The target was the protein component of Geobacillus sp. ribonuclease P, the enzyme that matures the 5′ ends of transfer RNAs.

Target sequence: MKKKYRIKKNKEFQEVFQRGTSMANRQFVIYMLDRPEQPYFRIGLSVSKKLGKAVVRNRIKRYIRQVFLEMKDDIMPQKDYVIIARLPVAEMTYFEVKKSLLHVLRKAGALKRDIK

Starting antibody Fv: VH: QVQLVESGGGVVRPGRSLRLSCAASGFTFSNYSMNWVRQAPGKGLEWVAYIRAPGDLIYYRDSVKGRFTISRDDSKNTLYLQMNSLRTEDTAVYYCARADLNLDEDKNAFFYIAVWGLGTTVTVSS VL: DIVMTQSPLSLSVTPGEPASISCRSSQSLLDSFGYNLVDWYLQKPGHSPQLLIYLNSNRFSGVPDRFSGSGSGTEYTLKISRVEAEDVGVYYCMQSLQYPYTFGQGTKLEIK

Predicted structure:
């Protein structure tokens, strides 16, 4: 997943946190901000030092990015998503992360309708 | 200069209404969630109500639910508190307060209440 | 509602000496992200409240380093390492874990 799909600027993160809508489950909180002139989605990641050392945090970030890459065609475009990992994520496998992210994205109405 | 100025306080009888206003300047009001906090004479602080920046999420303390309405007009940079069915226990100084956001290097968002107005006094007495 | 209980309610301190204010919550203030959701405020006589400490241990911008916060779970402490005359006022802890946000009763700090 390349740089055009990533939120980089602090101002853009702030806008998503301040103006976006949110949805949560036990593992993640997702903020979503509509970007009607953006033909794709972007993601920003918030993974606190409370979850562990850098190796753990980088693994969590890789898992989240990989889920969004695999599901690129299934996730609603024209939005910025900020994904916040809760403490349980530190102990999760890739498949547990994917299951939980899909659950919260579905709950948020962020999956296209034809997903099985 | 970041500034919050409340107005609309006064002396009223129980059961009447007042509308408080909070005029914001020196910042982009539409980006900030807002609170009302009150303080009865000689008493401590009491949180009253919250409105998120786009206006899509509102919370009240239980004792004011159904009587008070928080609202915002981003085109006027103004926060409002409509207070209906006022009671003597609503007597207080009412503060407008801005919820601020700080991001750390890991993009963790921390919200806190750091910008306060000067307050406006509401007295409810017969 | 989460009850915040401060002690002492009044404190008289000789300038230059330390002060310590406790705040106990009726339930843990630790959130699902690992943060303790306690903020500390000072209200100087005749003034609006001002933020001192957010998230238990972070000094707000411009707050002197003689102020510090610590604690976890249900027990929290604000410390002033050397009290100065400008520190006079009423100190409040506040929880922001859940609505309604609630304050402690306040601790009045005076100079001897």
């Amino acid at each position: 997943m390349k740089k055009k799909y990533r939120i980089k600027k602090n101002k853009e993160f702030q806008e998503v946190f301040q103006r976006g809508t949110s949805m949560a489950n036990r593992q993640f909180v997702i903020y979503m901000l509509d970007r009607p002139e953006q033909p794709y989605f972007r993601i920003g990641l918030s993974v606190s030092k409370k979850l562990g050392k850098a190796v753990v945090r980088n693994r969590i970030k890789r898992y989240i990015r990989q889920v969004f890459l695999e599901m690129k065609d299934d996730i609603m475009p024209q939005k910025d998503y900020v994904i916040i990992a809760r403490l349980p994520v530190a102990e999760m496998t890739y498949f547990e992360v994917k299951k939980s992210l899909l659950h919260v994205l579905r709950k948020a109405g962020a999956l296209k309708r034809d997903i099985k | 200069q970041v500034q919050l100025v409340e107005s609309g306080g006064g002396v009223v009888r129980p059961g009447r209404s007042l509308r408080l206003s909070c005029a914001a300047s020196g910042f982009t009001f539409s980006n900030y969630s807002m609170n009302w906090v009150r303080q009865a004479p000689g008493k401590g602080l009491e949180w009253v109500a919250y409105i998120r920046a786009p206006g899509d999420l509102i919370y009240y303390r239980d004792s004011v639910k159904g009587r008070f309405t928080i609202s915002r007009d981003d085109s006027k940079n103004t926060l409002y508190l409509q207070m209906n069915s006022l009671r003597t226990e609503d007597t207080a100084v009412y503060y407008c307060a801005r919820a601020d956001l700080n991001l750390d290097e890991d993009k963790n968002a921390f919200f806190y209440i750091a910008v306060w107005g000067l307050g406006t006094t509401v007295t409810v007495s017969s | 509602d989460i009850v915040m209980t401060q002690s002492p309610l009044s404190l008289s301190v000789t300038p230059g000496e330390p002060a310590s204010i406790s705040c106990r919550s009726s339930q843990s203030l630790l959130d699902s992200f690992g943060y303790n959701l306690v903020d500390w405020y000072l209200q100087k006589p005749g003034h609006s409240p001002q933020l001192l400490i957010y998230l238990n241990s972070n000094r707000f911008s411009g707050v002197p380093d003689r102020f510090s916060g610590s604690g976890s779970g249900t027990e929290y402490t604000l410390k002033i390492s050397r009290v100065e005359a400008e520190d006079v006022g009423v100190y409040y802890c506040m929880q922001s874990l859940q609505y309604p946000y609630t304050f402690g009763q306040g601790t009045k700090l005076e100079i001897k």

The site comprised a helical face bearing N10, F13, Q14, F17, Q18 and R19, the segment from L45 to K50, and a patch formed by V29 and I84 to L87. Residues were numbered sequentially along each chain, without an antibody numbering scheme. Nothing was measured; every structure and outcome was computed.

## Heavy-chain A53→I + A109→L

A53 in CDR-H2 grazed target Q18, and A109 in CDR-H3 rested against target F17. The mutant was predicted to bind far more weakly than the incumbent, the best design so far, which was then the starting Fv. No reliable pose emerged. At least one position may have lacked room for a branched side chain.

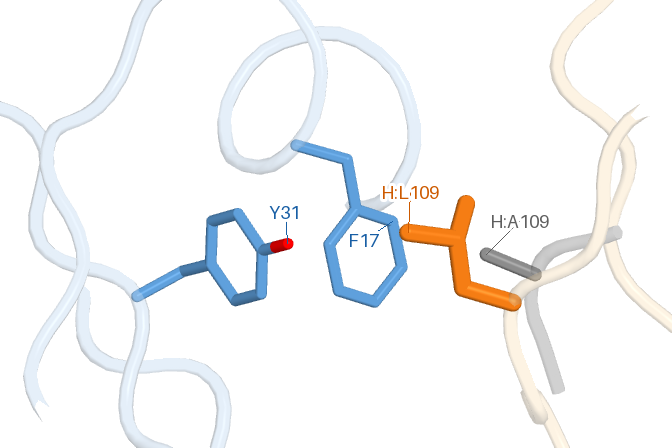
Heavy-chain A109→L near target F17 and Y31, with the old side chain gray, the new one orange and target residues blue. Only one of the repeated predictions is pictured each time, with dashes for its possible hydrogen bonds; the discussion ignores those that don't recur across predictions.

## Heavy-chain E105→D

E105 in CDR-H3 formed a salt bridge with target K49. Against the incumbent, the mutant was computed to be worse. D105 held no steady contact; elsewhere, heavy-chain L103 gained target F13 and heavy-chain P54 lost target R19. Aspartate retained the charge but, being one methylene shorter, probably could not reach the lysine.

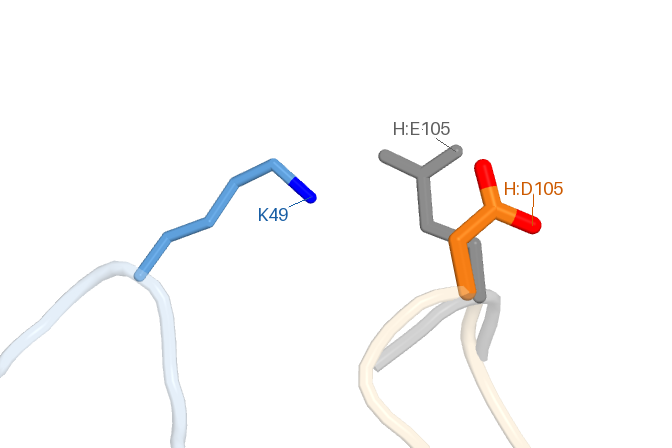
Heavy-chain E105→D beside target K49.

## Heavy-chain R52→N + K107→N

R52 in CDR-H2 hydrogen-bonded to the target backbone at Q18 and G20. K107 in CDR-H3 hydrogen-bonded to target N10, lay against F13 and S46, and bonded to S46 through its own backbone. Predicted binding deteriorated sharply, and the Fv could not be placed with confidence. Asparagine may have been too short to replace one or both basic residues.

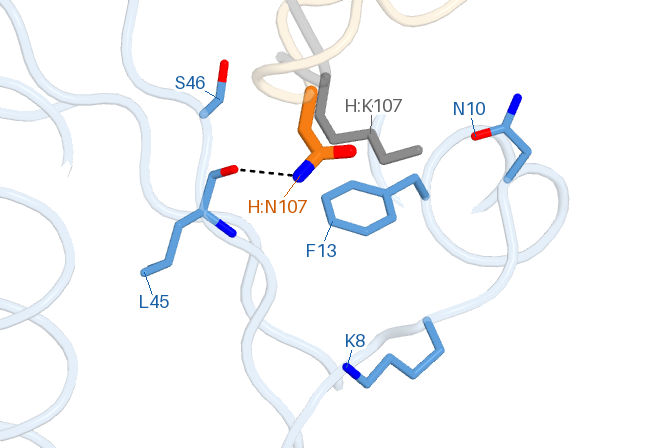
Heavy-chain K107→N among target K8, N10, F13, L45 and S46.

## Heavy-chain D106→N + light-chain Y35→L

D106 in CDR-H3 made a salt bridge with target K49, while Y35 in CDR-L1 hydrogen-bonded to target S48 and leaned on K50. Binding was expected to be much weaker than the incumbent's. Without a dependable pose, this mutant could not distinguish the effect of losing the charge from that of losing the phenol ring.

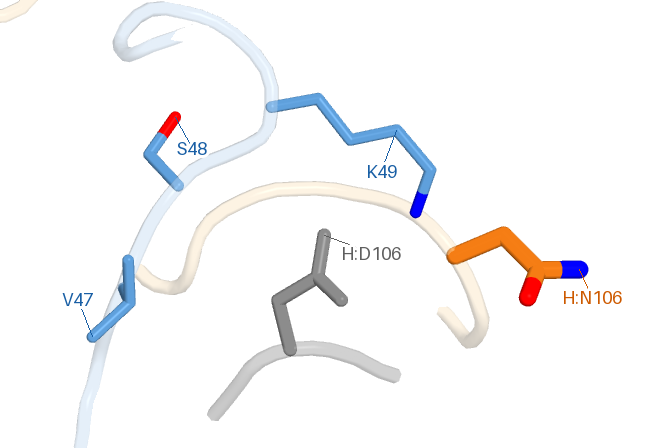
Heavy-chain D106→N, overlaid on the earlier pose, with target V47, S48 and K49.

## Heavy-chain L101→Y + L103→N

Both CDR-H3 leucines lay on the target helix, L101 against Q14 and Q18, and L103 against N10, Q14 and F17. The mutant was modelled as binding far more weakly than the incumbent, and its placement was uncertain. Tyrosine may have crowded the helix, or asparagine may have removed useful nonpolar cover.

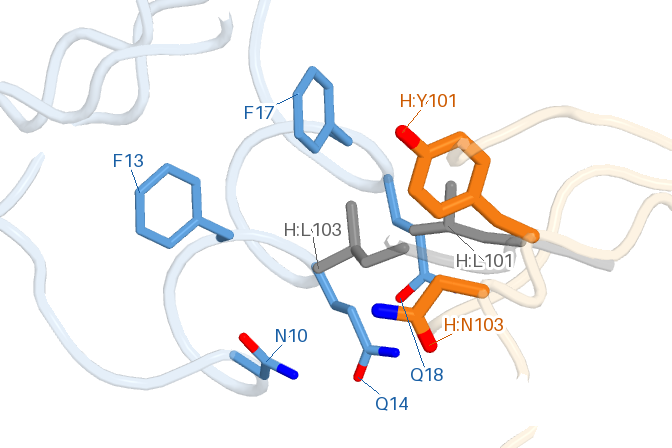
Heavy-chain L101→Y + L103→N, overlaid on the earlier pose, with target N10, F13, Q14, F17 and Q18.

## Heavy-chain K107→Y + light-chain D31→V

K107 engaged target N10, F13 and S46, whereas D31 in CDR-L1 only brushed target L87. The prediction was far worse than for the incumbent and gave no trustworthy complex. A rigid, neutral ring plausibly fitted poorly where a flexible cation had been, although the valine could also have contributed.

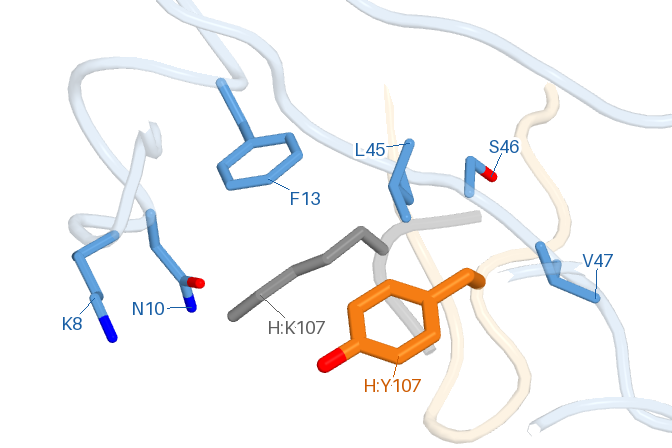
Heavy-chain K107→Y, overlaid on the earlier pose, with target residues including N10, F13 and S46.

## Heavy-chain R52→K + D106→E

R52 bonded to the backbone of target Q18 and G20, and D106 paired with target K49. Predicted binding improved, and the mutant became the incumbent. K52 kept both hydrogen bonds, while E106 lay against K49 without a salt bridge. Heavy-chain N31 lost its backbone bond to target Q18, and heavy-chain P54 its packing against R19. These contacts did not explain the gain, and neither replacement could be credited alone.

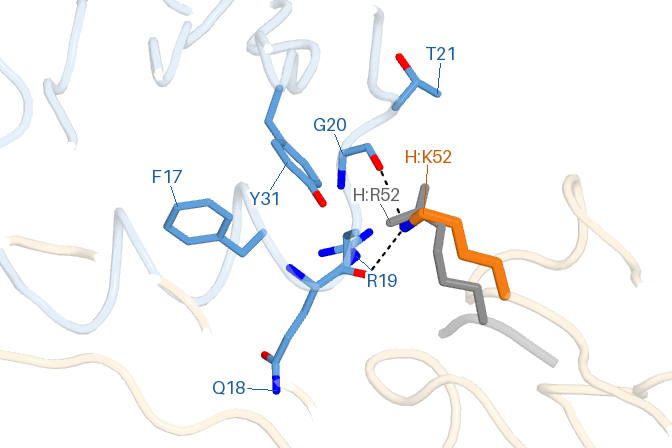
Heavy-chain R52→K beside target F17 to T21 and Y31.

## Heavy-chain K107→G

K107 still touched target N10, F13 and S46. The mutant was expected to bind much more weakly than the incumbent, and no convincing pose was found. This single replacement showed that the lysine mattered, presumably through its hydrogen bond and packing, though glycine may also have loosened the loop.

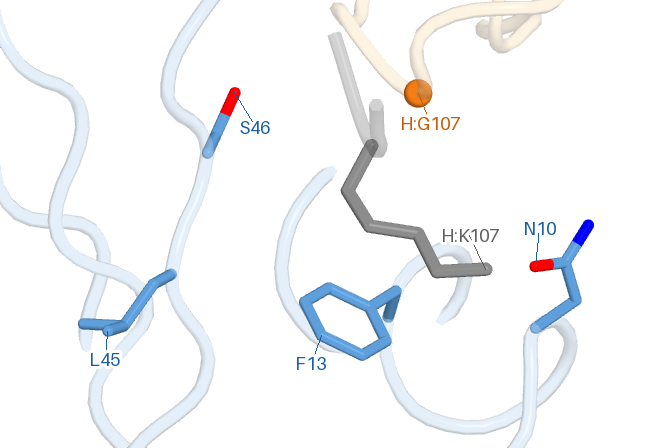
Heavy-chain K107→G, overlaid on the earlier pose, with target N10, F13, L45 and S46.

## Heavy-chain K52→R + K107→G

K52 held the target backbone at Q18 and G20, and K107 contacted target N10, F13 and S46. Predicted binding was far weaker than the incumbent's, again without a reliable structure. Glycine alone had sufficed for such a loss, and restoring the original arginine did not compensate.

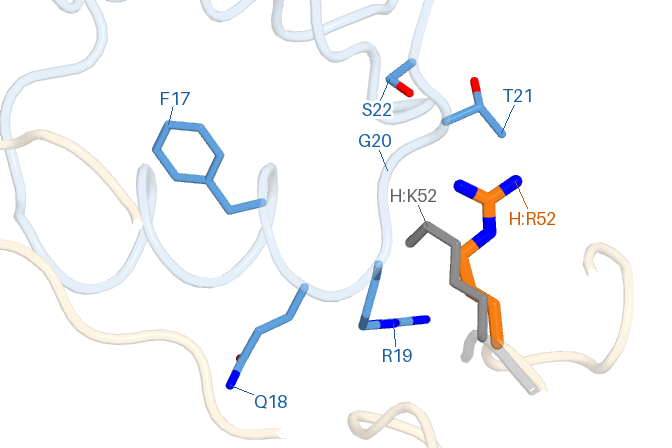
Heavy-chain K52→R, overlaid on the earlier pose, with target F17 to S22.

## Heavy-chain P54→R + K107→R

P54 in CDR-H2 scarcely reached target R19, while K107 sat among target N10, F13 and S46. The mutant was computed to be roughly equivalent to the incumbent and was not retained. R54 lay against R19. R107 preserved the bonds to N10 and S46, packed against N10 and F13, and added a hydrogen bond to the backbone of target K8. Another long cation thus appeared acceptable at position 107.

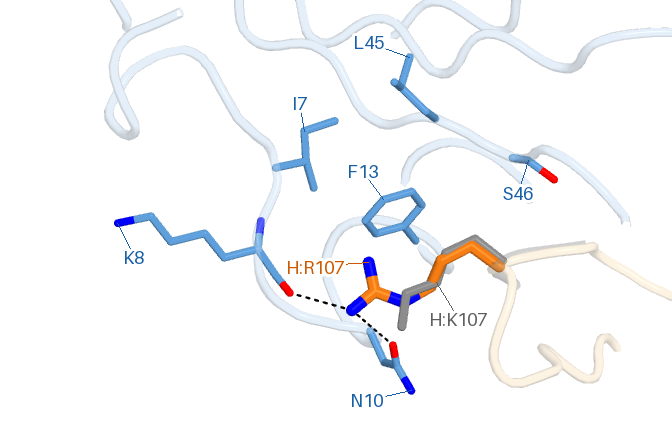
Heavy-chain K107→R with target residues including K8, N10, F13 and S46.

## Light-chain D31→S + G34→D

In CDR-L1, D31 had no steady target contact, and the backbone of G34 hydrogen-bonded to target K50. Modelled binding deteriorated greatly. S31 remained unengaged and D34 lay against K50. Light-chain S32 lost its hydrogen bonds to target R86 and L87, and light-chain F33 lost V29, although the heavy chain gained contacts with target F13, F17 and R19. Either replacement may have distorted the loop that presented S32 and F33.

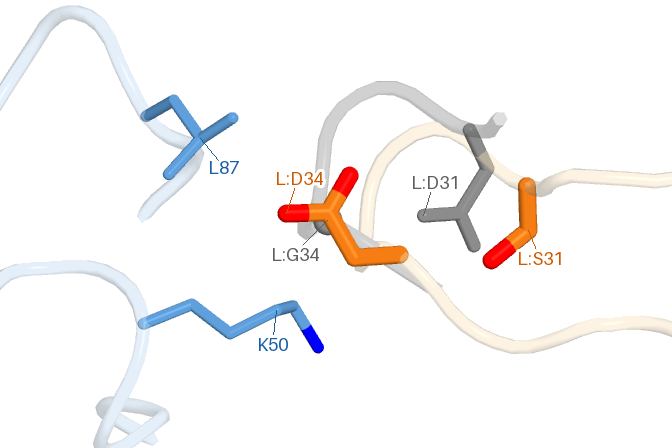
Light-chain D31→S + G34→D with target K50 and L87.

## Light-chain Y35→L

Y35 hydrogen-bonded to target S48 and rested on K50. Binding was expected to be far weaker than the incumbent's, and the complex could not be modelled confidently. Leucine offered neither a hydroxyl for the serine nor a flat ring for the lysine, the likely cause. This replacement could also have accounted for the earlier loss alongside heavy-chain D106→N.

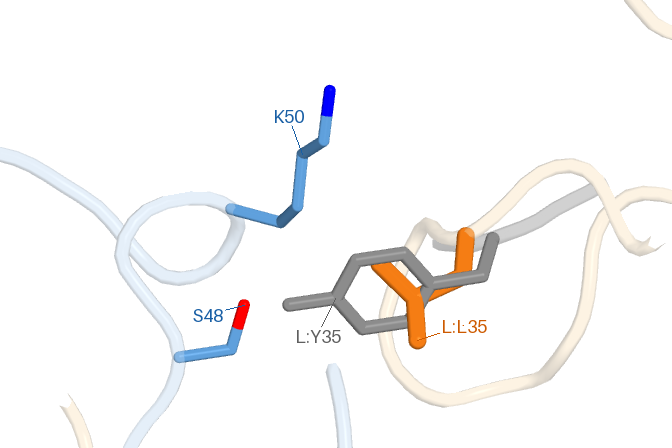
Light-chain Y35→L beside target S48 and K50.

## Heavy-chain N31→V

N31 in CDR-H1 made only glancing contact with target Q18 and R19. The mutant was predicted to bind about as strongly as the incumbent, which was kept. V31 settled against R19, but this apparently peripheral contact brought no clear benefit.

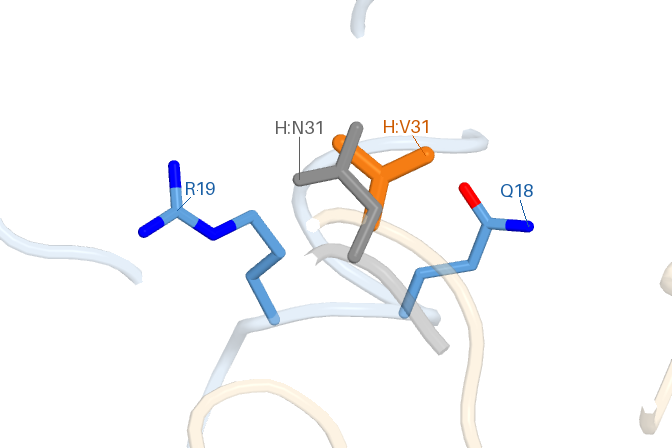
Heavy-chain N31→V beside target Q18 and R19.

## Heavy-chain L101→I

L101 lay against target Q14 and Q18. The mutant was computed to be better than the incumbent and succeeded it. I101 kept both contacts and also reached F17. Moving the branch to the β-carbon probably fitted the same nonpolar volume more closely to the helix.

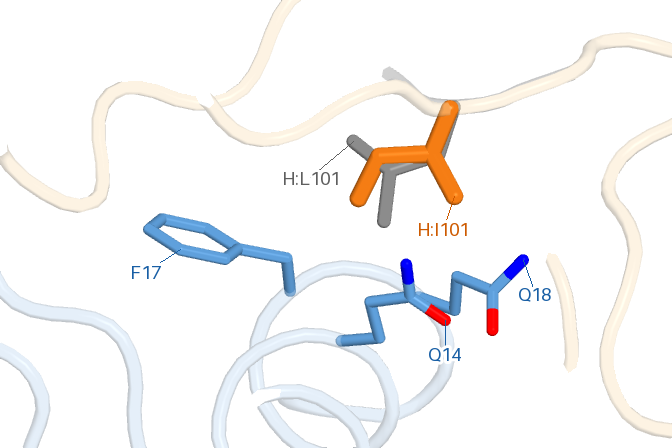
Heavy-chain L101→I with target Q14, F17 and Q18.

## Heavy-chain K107→L + light-chain F33→Y

K107 bonded to target N10 and S46 and touched F13, while F33 in CDR-L1 nestled against target V29, I84, A85 and R86. Predicted binding deteriorated severely, leaving no credible pose. Leucine could not supply the side-chain bond to N10, and a hydroxyl may have suited the largely nonpolar patch poorly. The two effects were not separated.

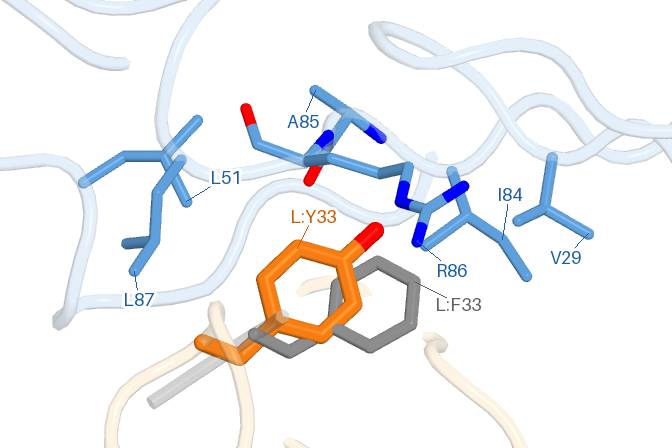
Light-chain F33→Y, overlaid on the earlier pose, with target V29, L51 and I84 to L87.

## Heavy-chain E106→N + N108→F

In the incumbent's model, E106 touched target V47 and K49 and formed a salt bridge with the latter. N108, also in CDR-H3, hydrogen-bonded to target S46 and lay against S48. The mutant was expected to bind more strongly than the incumbent, and both replacements were kept.

N106 only skimmed the target. F108 bonded to S46 through its backbone and packed against S48 and I84. Light-chain Y35 gained packing against target S48, while light-chain G34 lost its bond to K50. Aromatic cover of I84 may have outweighed the lost salt bridge, but neither replacement was tested alone.

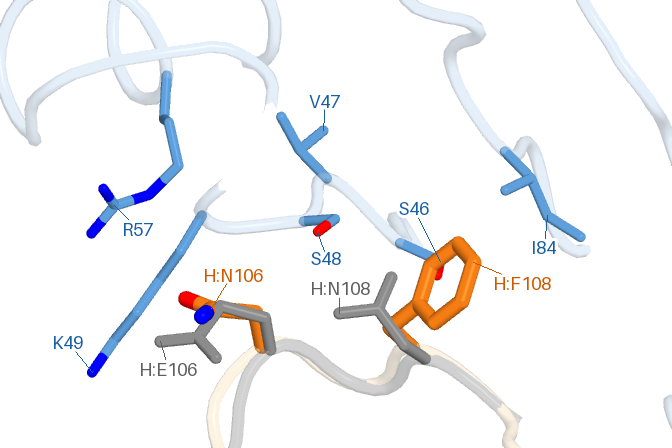
Heavy-chain E106→N + N108→F with target S46 to K49, R57 and I84.

## The resulting design

The best design carried heavy-chain R52→K + L101→I + D106→N + N108→F with an unchanged light chain, and was predicted to bind far better than the starting Fv.

Final sequence: VH: QVQLVESGGGVVRPGRSLRLSCAASGFTFSNYSMNWVRQAPGKGLEWVAYIKAPGDLIYYRDSVKGRFTISRDDSKNTLYLQMNSLRTEDTAVYYCARADINLDENKFAFFYIAVWGLGTTVTVSS VL: DIVMTQSPLSLSVTPGEPASISCRSSQSLLDSFGYNLVDWYLQKPGHSPQLLIYLNSNRFSGVPDRFSGSGSGTEYTLKISRVEAEDVGVYYCMQSLQYPYTFGQGTKLEIK

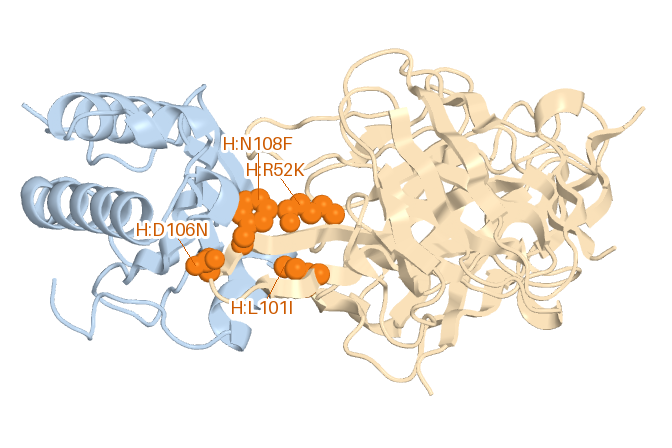
The final complex, with the target pale blue, the binder pale orange and side chains differing from the start as orange spheres.

Along the target helix, the predictions favored closely fitted nonpolar side chains. In the confidently modelled final interface, heavy-chain I101, L103, A109 and F111 all met target F17, while heavy-chain K52 bonded to the adjoining backbone. Heavy-chain position 107 called for lysine or arginine to reach target N10 and F13, and position 105 for glutamate to reach K49. Heavy-chain position 106 needed no charge, at least with phenylalanine at 108 against target I84. On the light chain, S32 bonded to target R86 and L87, F33 covered the nonpolar patch, and Y35 supplied a hydroxyl and ring for S48 and K50.

The predictions argued against shortening heavy-chain E105, removing the long cation at heavy-chain 107, and exchanging light-chain Y35 for leucine. On the weaker evidence of paired replacements, they also discouraged enlarging heavy-chain A53 and A109, placing tyrosine and asparagine at heavy-chain 101 and 103, and altering light-chain D31 and G34.